User: The target is a SET domain-containing protein from Clupeocephala, possibly just one domain of it: HRGDQKPSPHKVNYASRGVFAESDIFKGDFILEYRGDLIDPEESKRRRRIYHNSLKGFMFDFIWHGKFWTIDAARDDGTLGRLVNDDHINPNCKMKRIMVEGKPHLCLFALKDITPGDEIRYNYGDADCPWRNQVRIPWSCIRIL

The starting design is a minibinder of 63 residues: MLEKYLERFFKKVLDNLNPEKTVAQYRRAFLFQYGDDLTPEEIKEVARRFEEFRPEYERRVNQ

What is the site like?

Model: The target's strands carry hydrophobic F60, F62, I63 and F68 alongside charged D61, K94 and R97. Its basic K45, R48 and R49 are helical, and a loop runs from Y124 to D128. All structures and effects discussed here are computed predictions, plausible but unconfirmed by measurement.

User: Call the best design so far the incumbent. Is the candidate with binder mutations R27→N + R28→E + A29→Y + F32→Q predicted to be the better binder?

Model: These residues sit in helix 2, with unknown partners because the starting design has no reliable placement on the target. No, it is predicted worse. The candidate cannot be placed either, so contacts offer no explanation.

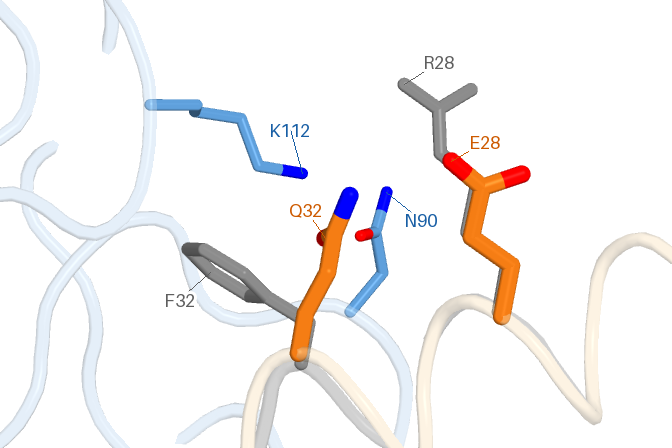
F32→Q and R28→E near target N90 and K112, with the old binder laid onto the new pose, old side chains gray, new ones orange and target residues blue. Throughout, dashed lines are the polar contacts of just the one model drawn; the text follows the consensus of the predictions, so the two can differ.

User: Is N18→I + E20→Y + L31→A + F32→R an improvement or a regression?

Model: Binder N18 and E20 lie in a loop, and L31 and F32 in helix 2, all without assignable partners. It is a predicted regression. The docking remains too uncertain to say why.

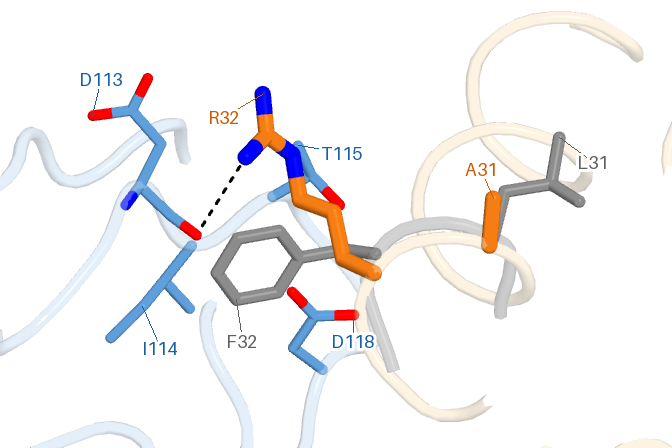
F32→R and L31→A near target D113, I114, T115 and D118, with the old binder laid onto the new pose.

User: How would you describe the impact of E20→D + Q25→F + Y26→E?

Model: These alter the binder's loop and helix 2, whose contacts are unresolved. The predicted impact is negative. No trustworthy pose emerges to explain it, and the starting design stays.

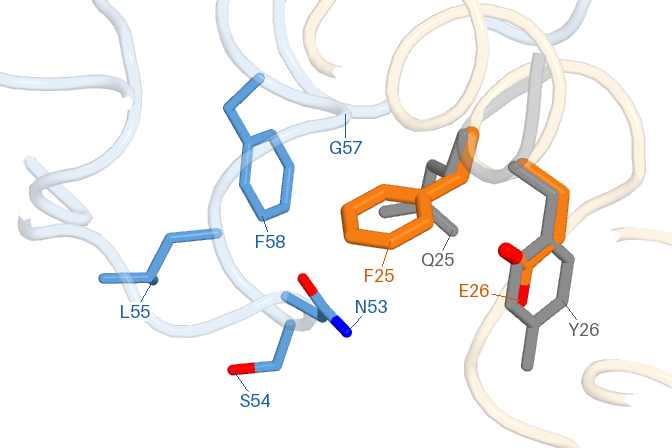
Q25→F and Y26→E near target N53, S54, L55 and F58, with the old binder laid onto the new pose.

User: Does K44→A gain or lose affinity?

Model: Binder K44 is in helix 3, with no established partner. Predicted affinity is about the same. The placement is still unsettled, and the mutation is not kept.

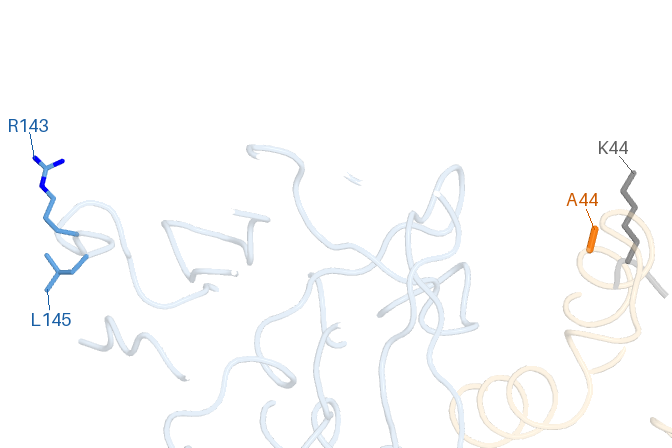
K44→A with target R143 and L145.

User: Does K12→L make this a weaker binder?

Model: Binder K12 is in helix 1, its contacts also unknown. No, the candidate is predicted to be far stronger, and it becomes the incumbent. A credible pose appears, with L12 resting against target I63 and F68. Leucine probably suits this hydrophobic patch because it can be buried without the cost of stripping water from a charge. As the only mutation, it earns the credit.

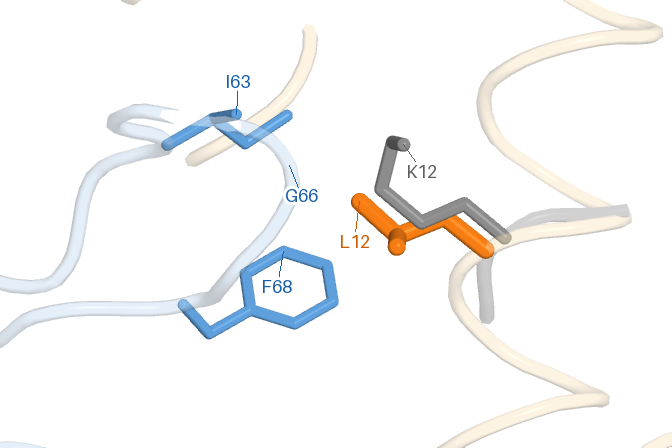
K12→L with target I63, G66 and F68.

User: Is L12→F + K21→I + Q33→E + E51→D a favourable change?

Model: Binder L12 touches target I63 and F68, and Q33 in helix 2 also meets I63. Binder loop residue K21 forms a salt bridge with target D61 but lies against the like-charged R48, while E51 in helix 3 has no steady partner.

No, it is predicted unfavourable. The pose shifts: F12 spreads over target I63, G66, K67 and F68, I21 meets F68, and E33 pairs with R97. Target F68 gains binder A29 but loses F9 and V13. The larger ring may displace helix 1, though its effect is not isolated.

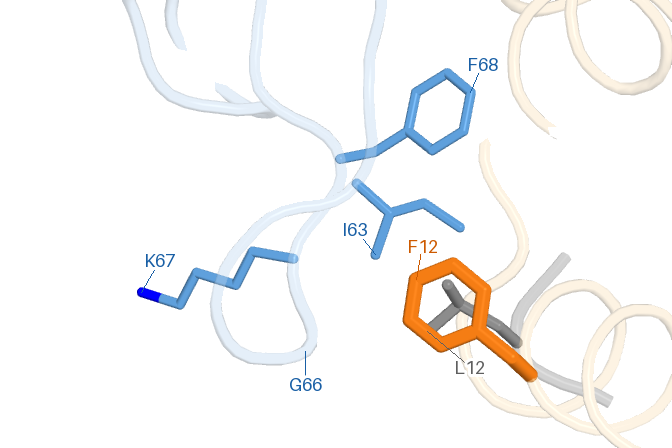
L12→F with target I63, G66, K67 and F68.

User: Is F9→N + N18→S + R28→M + D36→S predicted to bind better?

Model: Binder F9 in helix 1 covers target I63 and F68, and N18 touches target K45. In helix 2, R28 lies along target F60, Y124 and G125, hydrogen bonding to the Y124 backbone, while D36 pairs with target K94.

No, it is predicted far worse, with no dependable pose. Removing an aromatic contact and polar anchors together probably leaves too little to hold it.

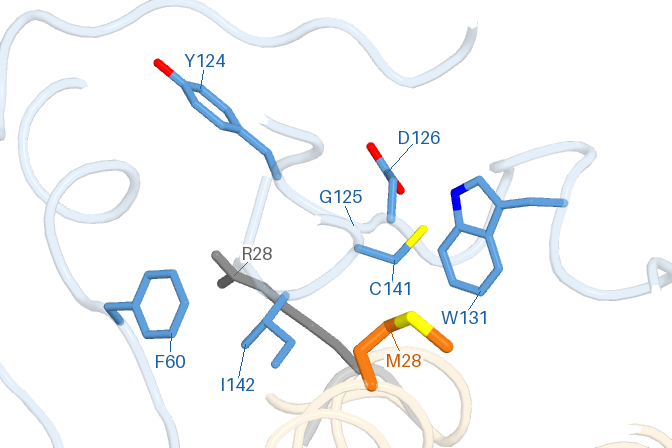
R28→M with target F60, Y124, G125, D126 and W131.

User: Is K21→R + R27→Q + Q33→R + A47→L an improvement or a regression?

Model: Binder K21 sits by target R48 and D61, R27 grazes target A127 and D128, and Q33 touches target I63. A47 in helix 3 makes no lasting contact.

It is a large predicted regression, and the placement becomes uncertain. The new arginines may be repelled by target R48 and R97.

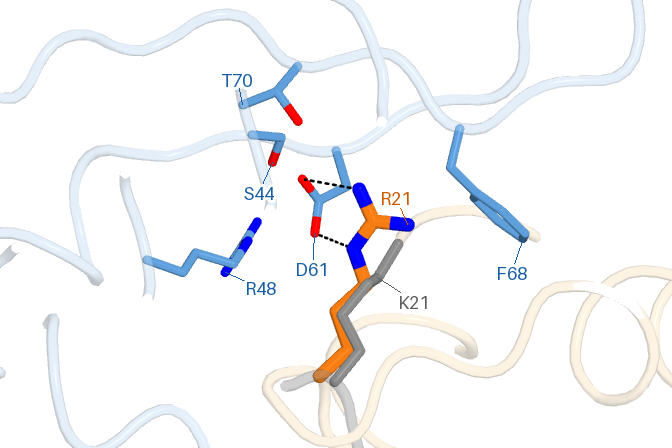
K21→R with target S44, R48, D61, F68 and T70.

User: What is the impact of Q33→Y + D36→Q + A47→R + E51→H?

Model: Binder Q33 meets target I63 and D36 pairs with target K94, while both helix 3 residues lack stable partners. The predicted impact is strongly negative, leaving no reliable pose. Removing acids and adding arginine makes the binder more positive, plausibly a poor match for this site's basic residues.

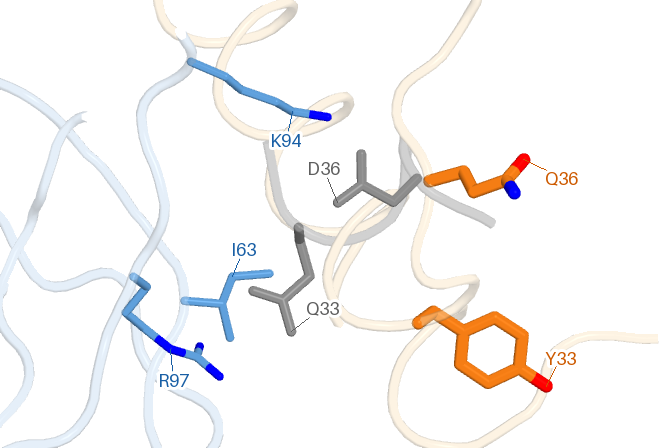
Q33→Y and D36→Q near target I63, K94 and R97, with the candidate laid onto the earlier design's pose.

User: Explain whether K21→R + A29→R + E51→K gains or loses affinity.

Model: Binder K21 contacts target R48 and D61, A29 only brushes target D61 and F68, and binder E51 has no regular partner. The candidate loses a great deal of predicted affinity and cannot be placed with confidence. Added positive charge may again hurt, as may crowding an arginine beside target F68.

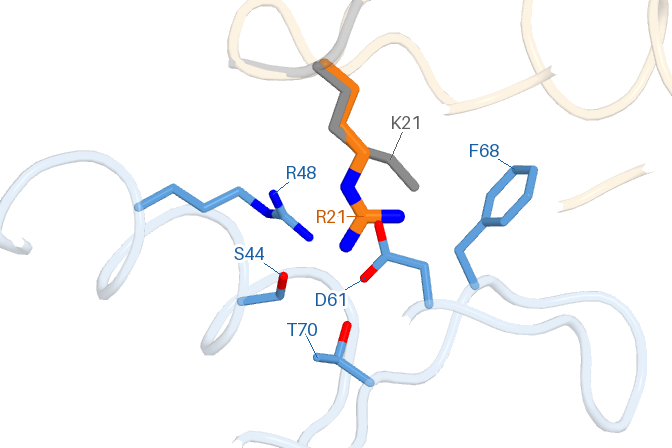
K21→R near target R48, D61 and F68, with the candidate laid onto the earlier design's pose.

User: Does V13→I + K21→M + Q33→E + R54→F weaken binding?

Model: Binder V13 in helix 1 touches target F68, K21 contacts target R48 and D61, and Q33 meets target I63. R54 in helix 3 has no steady contact.

No, binding is predicted stronger, and all these mutations join L12 in the new incumbent. In a shifted pose, I13 stays on target F68, and M21 lies against target R48 and D61, giving up a salt bridge but removing the opposition of like charges. Binder E33 keeps target I63 and adds a salt bridge to R97, while binder Q25 gains a hydrogen bond to target R48. Better charge matching is a likely reason, though E33 also appears in an earlier losing candidate and guarantees nothing alone. Binder F54 still makes no steady contact.

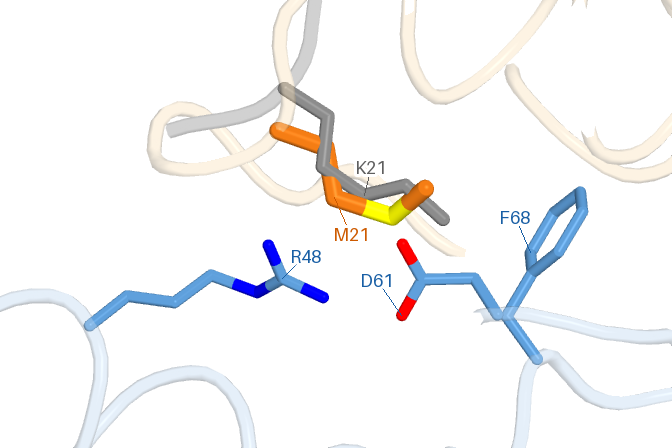
K21→M with target R48, D61 and F68.

User: Is L12→Y + D36→E + E58→Y favourable?

Model: Binder L12 now nestles against target I63, G66 and F68, D36 pairs with target K94, and E58 in helix 3 has no stable partner.

No, it is predicted highly unfavourable. Y12 keeps target G66 and F68 but loses I63. Binder E36 preserves the salt bridge, Y58 finds no partner, and A29 gains target F68. A poor fit for the bulky, polar-tipped tyrosine at position 12 is plausible but not isolated.

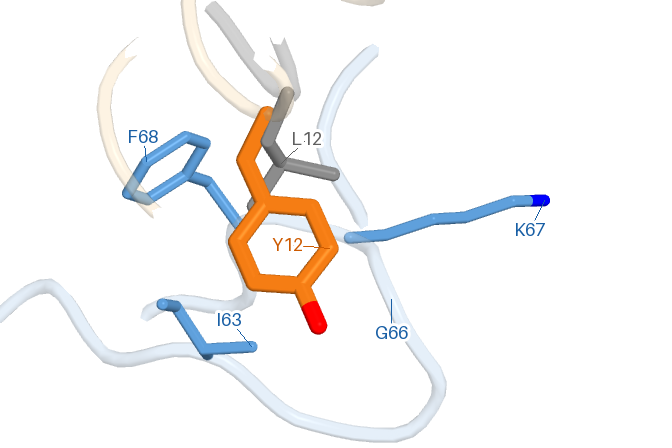
L12→Y with target I63, G66, K67 and F68.

User: Is the F9→E candidate predicted to be the better binder?

Model: Binder F9 leans on target I63 and F68. No, it is predicted worse. E9 still reaches both, but the pose shifts. Although binder A29 gains target F68, L12 loses target I63 and binder E20 loses its salt bridge to target R49. A carboxylate probably pays to shed water beside this hydrophobic patch, so the same neighbours need not mean equally useful contacts.

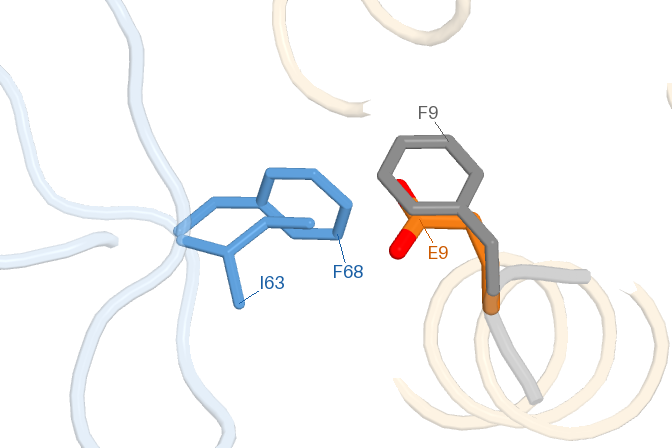
F9→E with target I63 and F68.

User: Is M21→R + E33→D + K44→S + A47→V an improvement or a regression?

Model: Binder M21 touches target R48 and D61, E33 engages target I63 and R97, and K44 rests on target W131. Binder A47 has no lasting contact.

It is a large predicted regression, without a credible pose. Arginine restores positive charge near target R48, and the shorter aspartate may struggle to reach R97, but these causes cannot be separated.

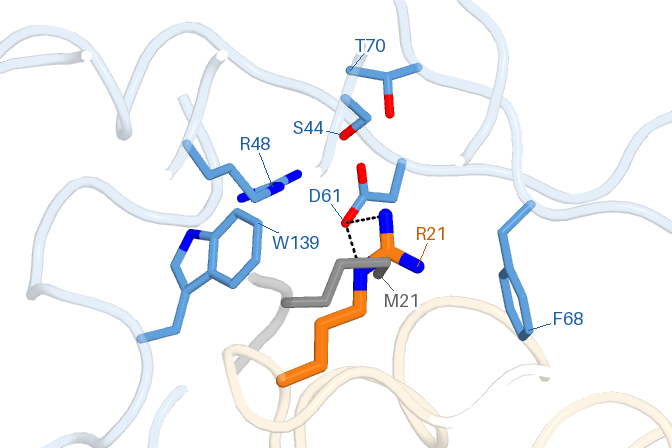
M21→R with target R48, D61, F68 and W139.

User: How would you describe the impact of L12→K + I13→V + E33→R + K44→A?

Model: Binder L12 and I13 share target F68, with L12 also on I63 and G66. Binder E33 engages target I63 and R97, and K44 meets target W131.

The predicted impact is strongly negative, and the docking is again unresolved. Lysine returns a charge to the hydrophobic patch, while arginine probably turns attraction to target R97 into repulsion.

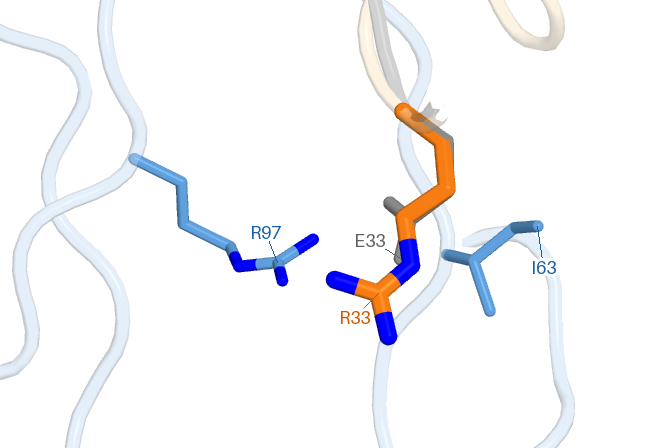
E33→R near target I63 and R97, with the candidate laid onto the earlier design's pose.

User: Does R8→E + A24→S + A29→I gain or lose affinity?

Model: Binder R8 in helix 1 has no steady partner. In helix 2, A24 just grazes target D126, and A29 skims target D61 and F68.

It gains predicted affinity and becomes the incumbent. S24 hydrogen bonds to target D128, I29 fits against target D61, F62 and F68, and E8 stays unpartnered. As the pose shifts, binder R28 trades its hydrogen bond to the target's Y124 backbone for one to the D61 backbone, and E33 gains one to the I63 backbone. Binder M21 loses target D61, and Q25 loses its bond to target R48. Replacing loosely touching alanines with side chains that reach suitable partners probably helps, though no mutation is tested alone.

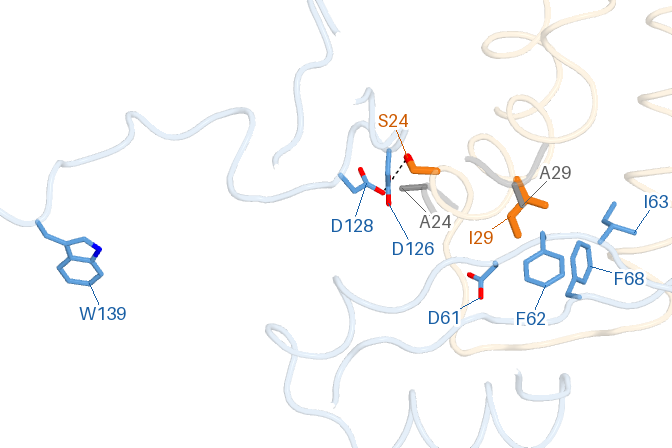
A29→I and A24→S with target D61, F62, F68, D126 and D128.

User: Does L12→S + I13→L + S24→T make it a weaker binder?

Model: Binder L12 covers target I63 and F68, I13 touches F68, and S24 bonds to target D128. Yes, it is predicted weaker.

S12 scarcely reaches target F68, although L13 keeps that contact. T24 touches target D126 and D128 without the hydrogen bond. Binder R27 gains a salt bridge to target D126, while R28 loses D126 and I29 loses target F62. Thinner hydrophobic cover and the missing hydrogen bond could both contribute.

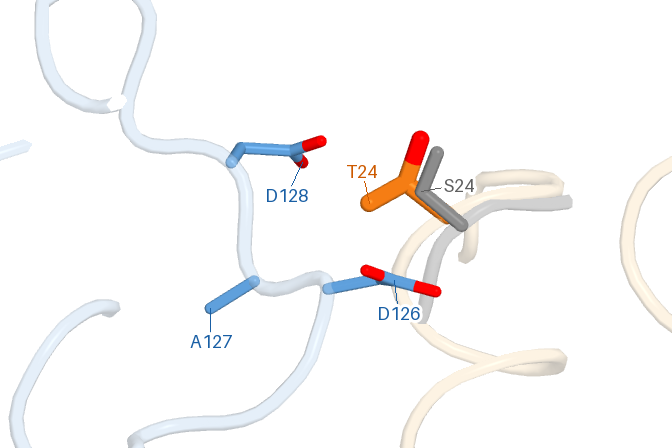
S24→T with target D126, A127 and D128.

User: Is K4→E a favourable change?

Model: Binder K4 in helix 1 makes no steady target contact. The mutation is predicted neutral, so the incumbent stays. E4 has no partner either, suggesting that charge matters mainly where it faces the target.

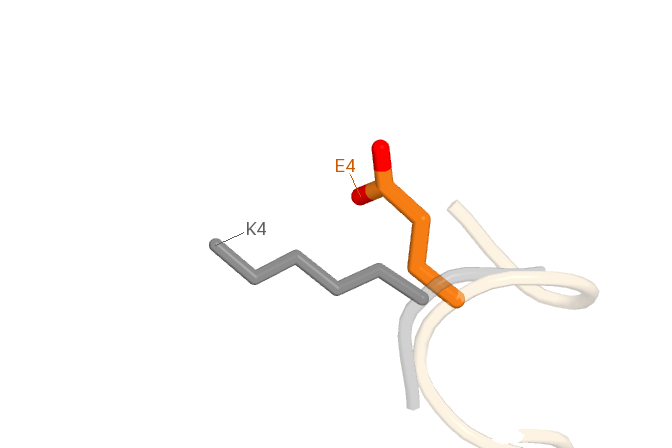
K4→E, with no target residue close enough to be drawn.

User: Is E20→F + R28→Q + D36→N predicted to bind better?

Model: Binder E20 lies against target R48 and R49, and D36 pairs with target K94. Binder R28 stretches across target F60, Y124, G125 and D126 and bonds to the D61 backbone.

No, it is predicted worse. F20 touches target K45, R48 and R49, and the binder's L17 backbone gains a hydrogen bond to K45. However, Q28 merely brushes target W131, and N36 holds target K94 by a hydrogen bond instead of a salt bridge. The lost arginine contacts and charge pairing probably outweigh the gains.

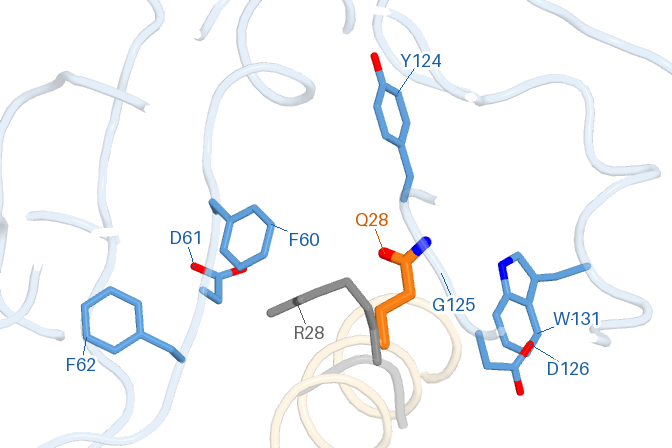
R28→Q with target F60, D61, Y124, G125, D126 and W131.

User: Which design is best overall?

Model: The best carries R8→E + K12→L + V13→I + K21→M + A24→S + A29→I + Q33→E + R54→F. It is predicted to bind far better than the start, with a confidently modelled interface.

Its sequence is: MLEKYLEEFFKLILDNLNPEMTVSQYRRIFLFEYGDDLTPEEIKEVARRFEEFFPEYERRVNQ

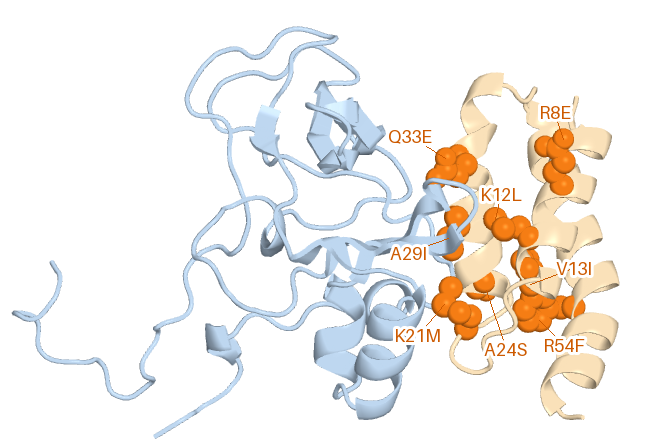
The whole final complex, with the target pale blue, the binder pale orange and side chains that differ from the start as orange spheres.

User: What does this target want from a binder?

Model: The predictions favor hydrophobic cover over the target's I63 and F68 patch, supplied by binder F9, L12, I13, Y26 and I29. Leucine at 12 and phenylalanine at 9 have the clearest support, from single mutations. Binder F32 extends the cover across target F60, F62 and M95 through R97.

Around that core, they favor a long arginine at binder position 28 reaching target F60 and the Y124 loop, glutamate at 33 for target R97, and aspartate at 36 for target K94. They also favor serine at 24 for target D128 and uncharged methionine at 21 beside target R48. These preferences are less certain because they come from combined mutations.

The predictions argue against charge at binder positions 9 and 12. More tentatively, they disfavor aromatic or very small residues at 12, arginine at 21, 29 or 33, and giving up R28.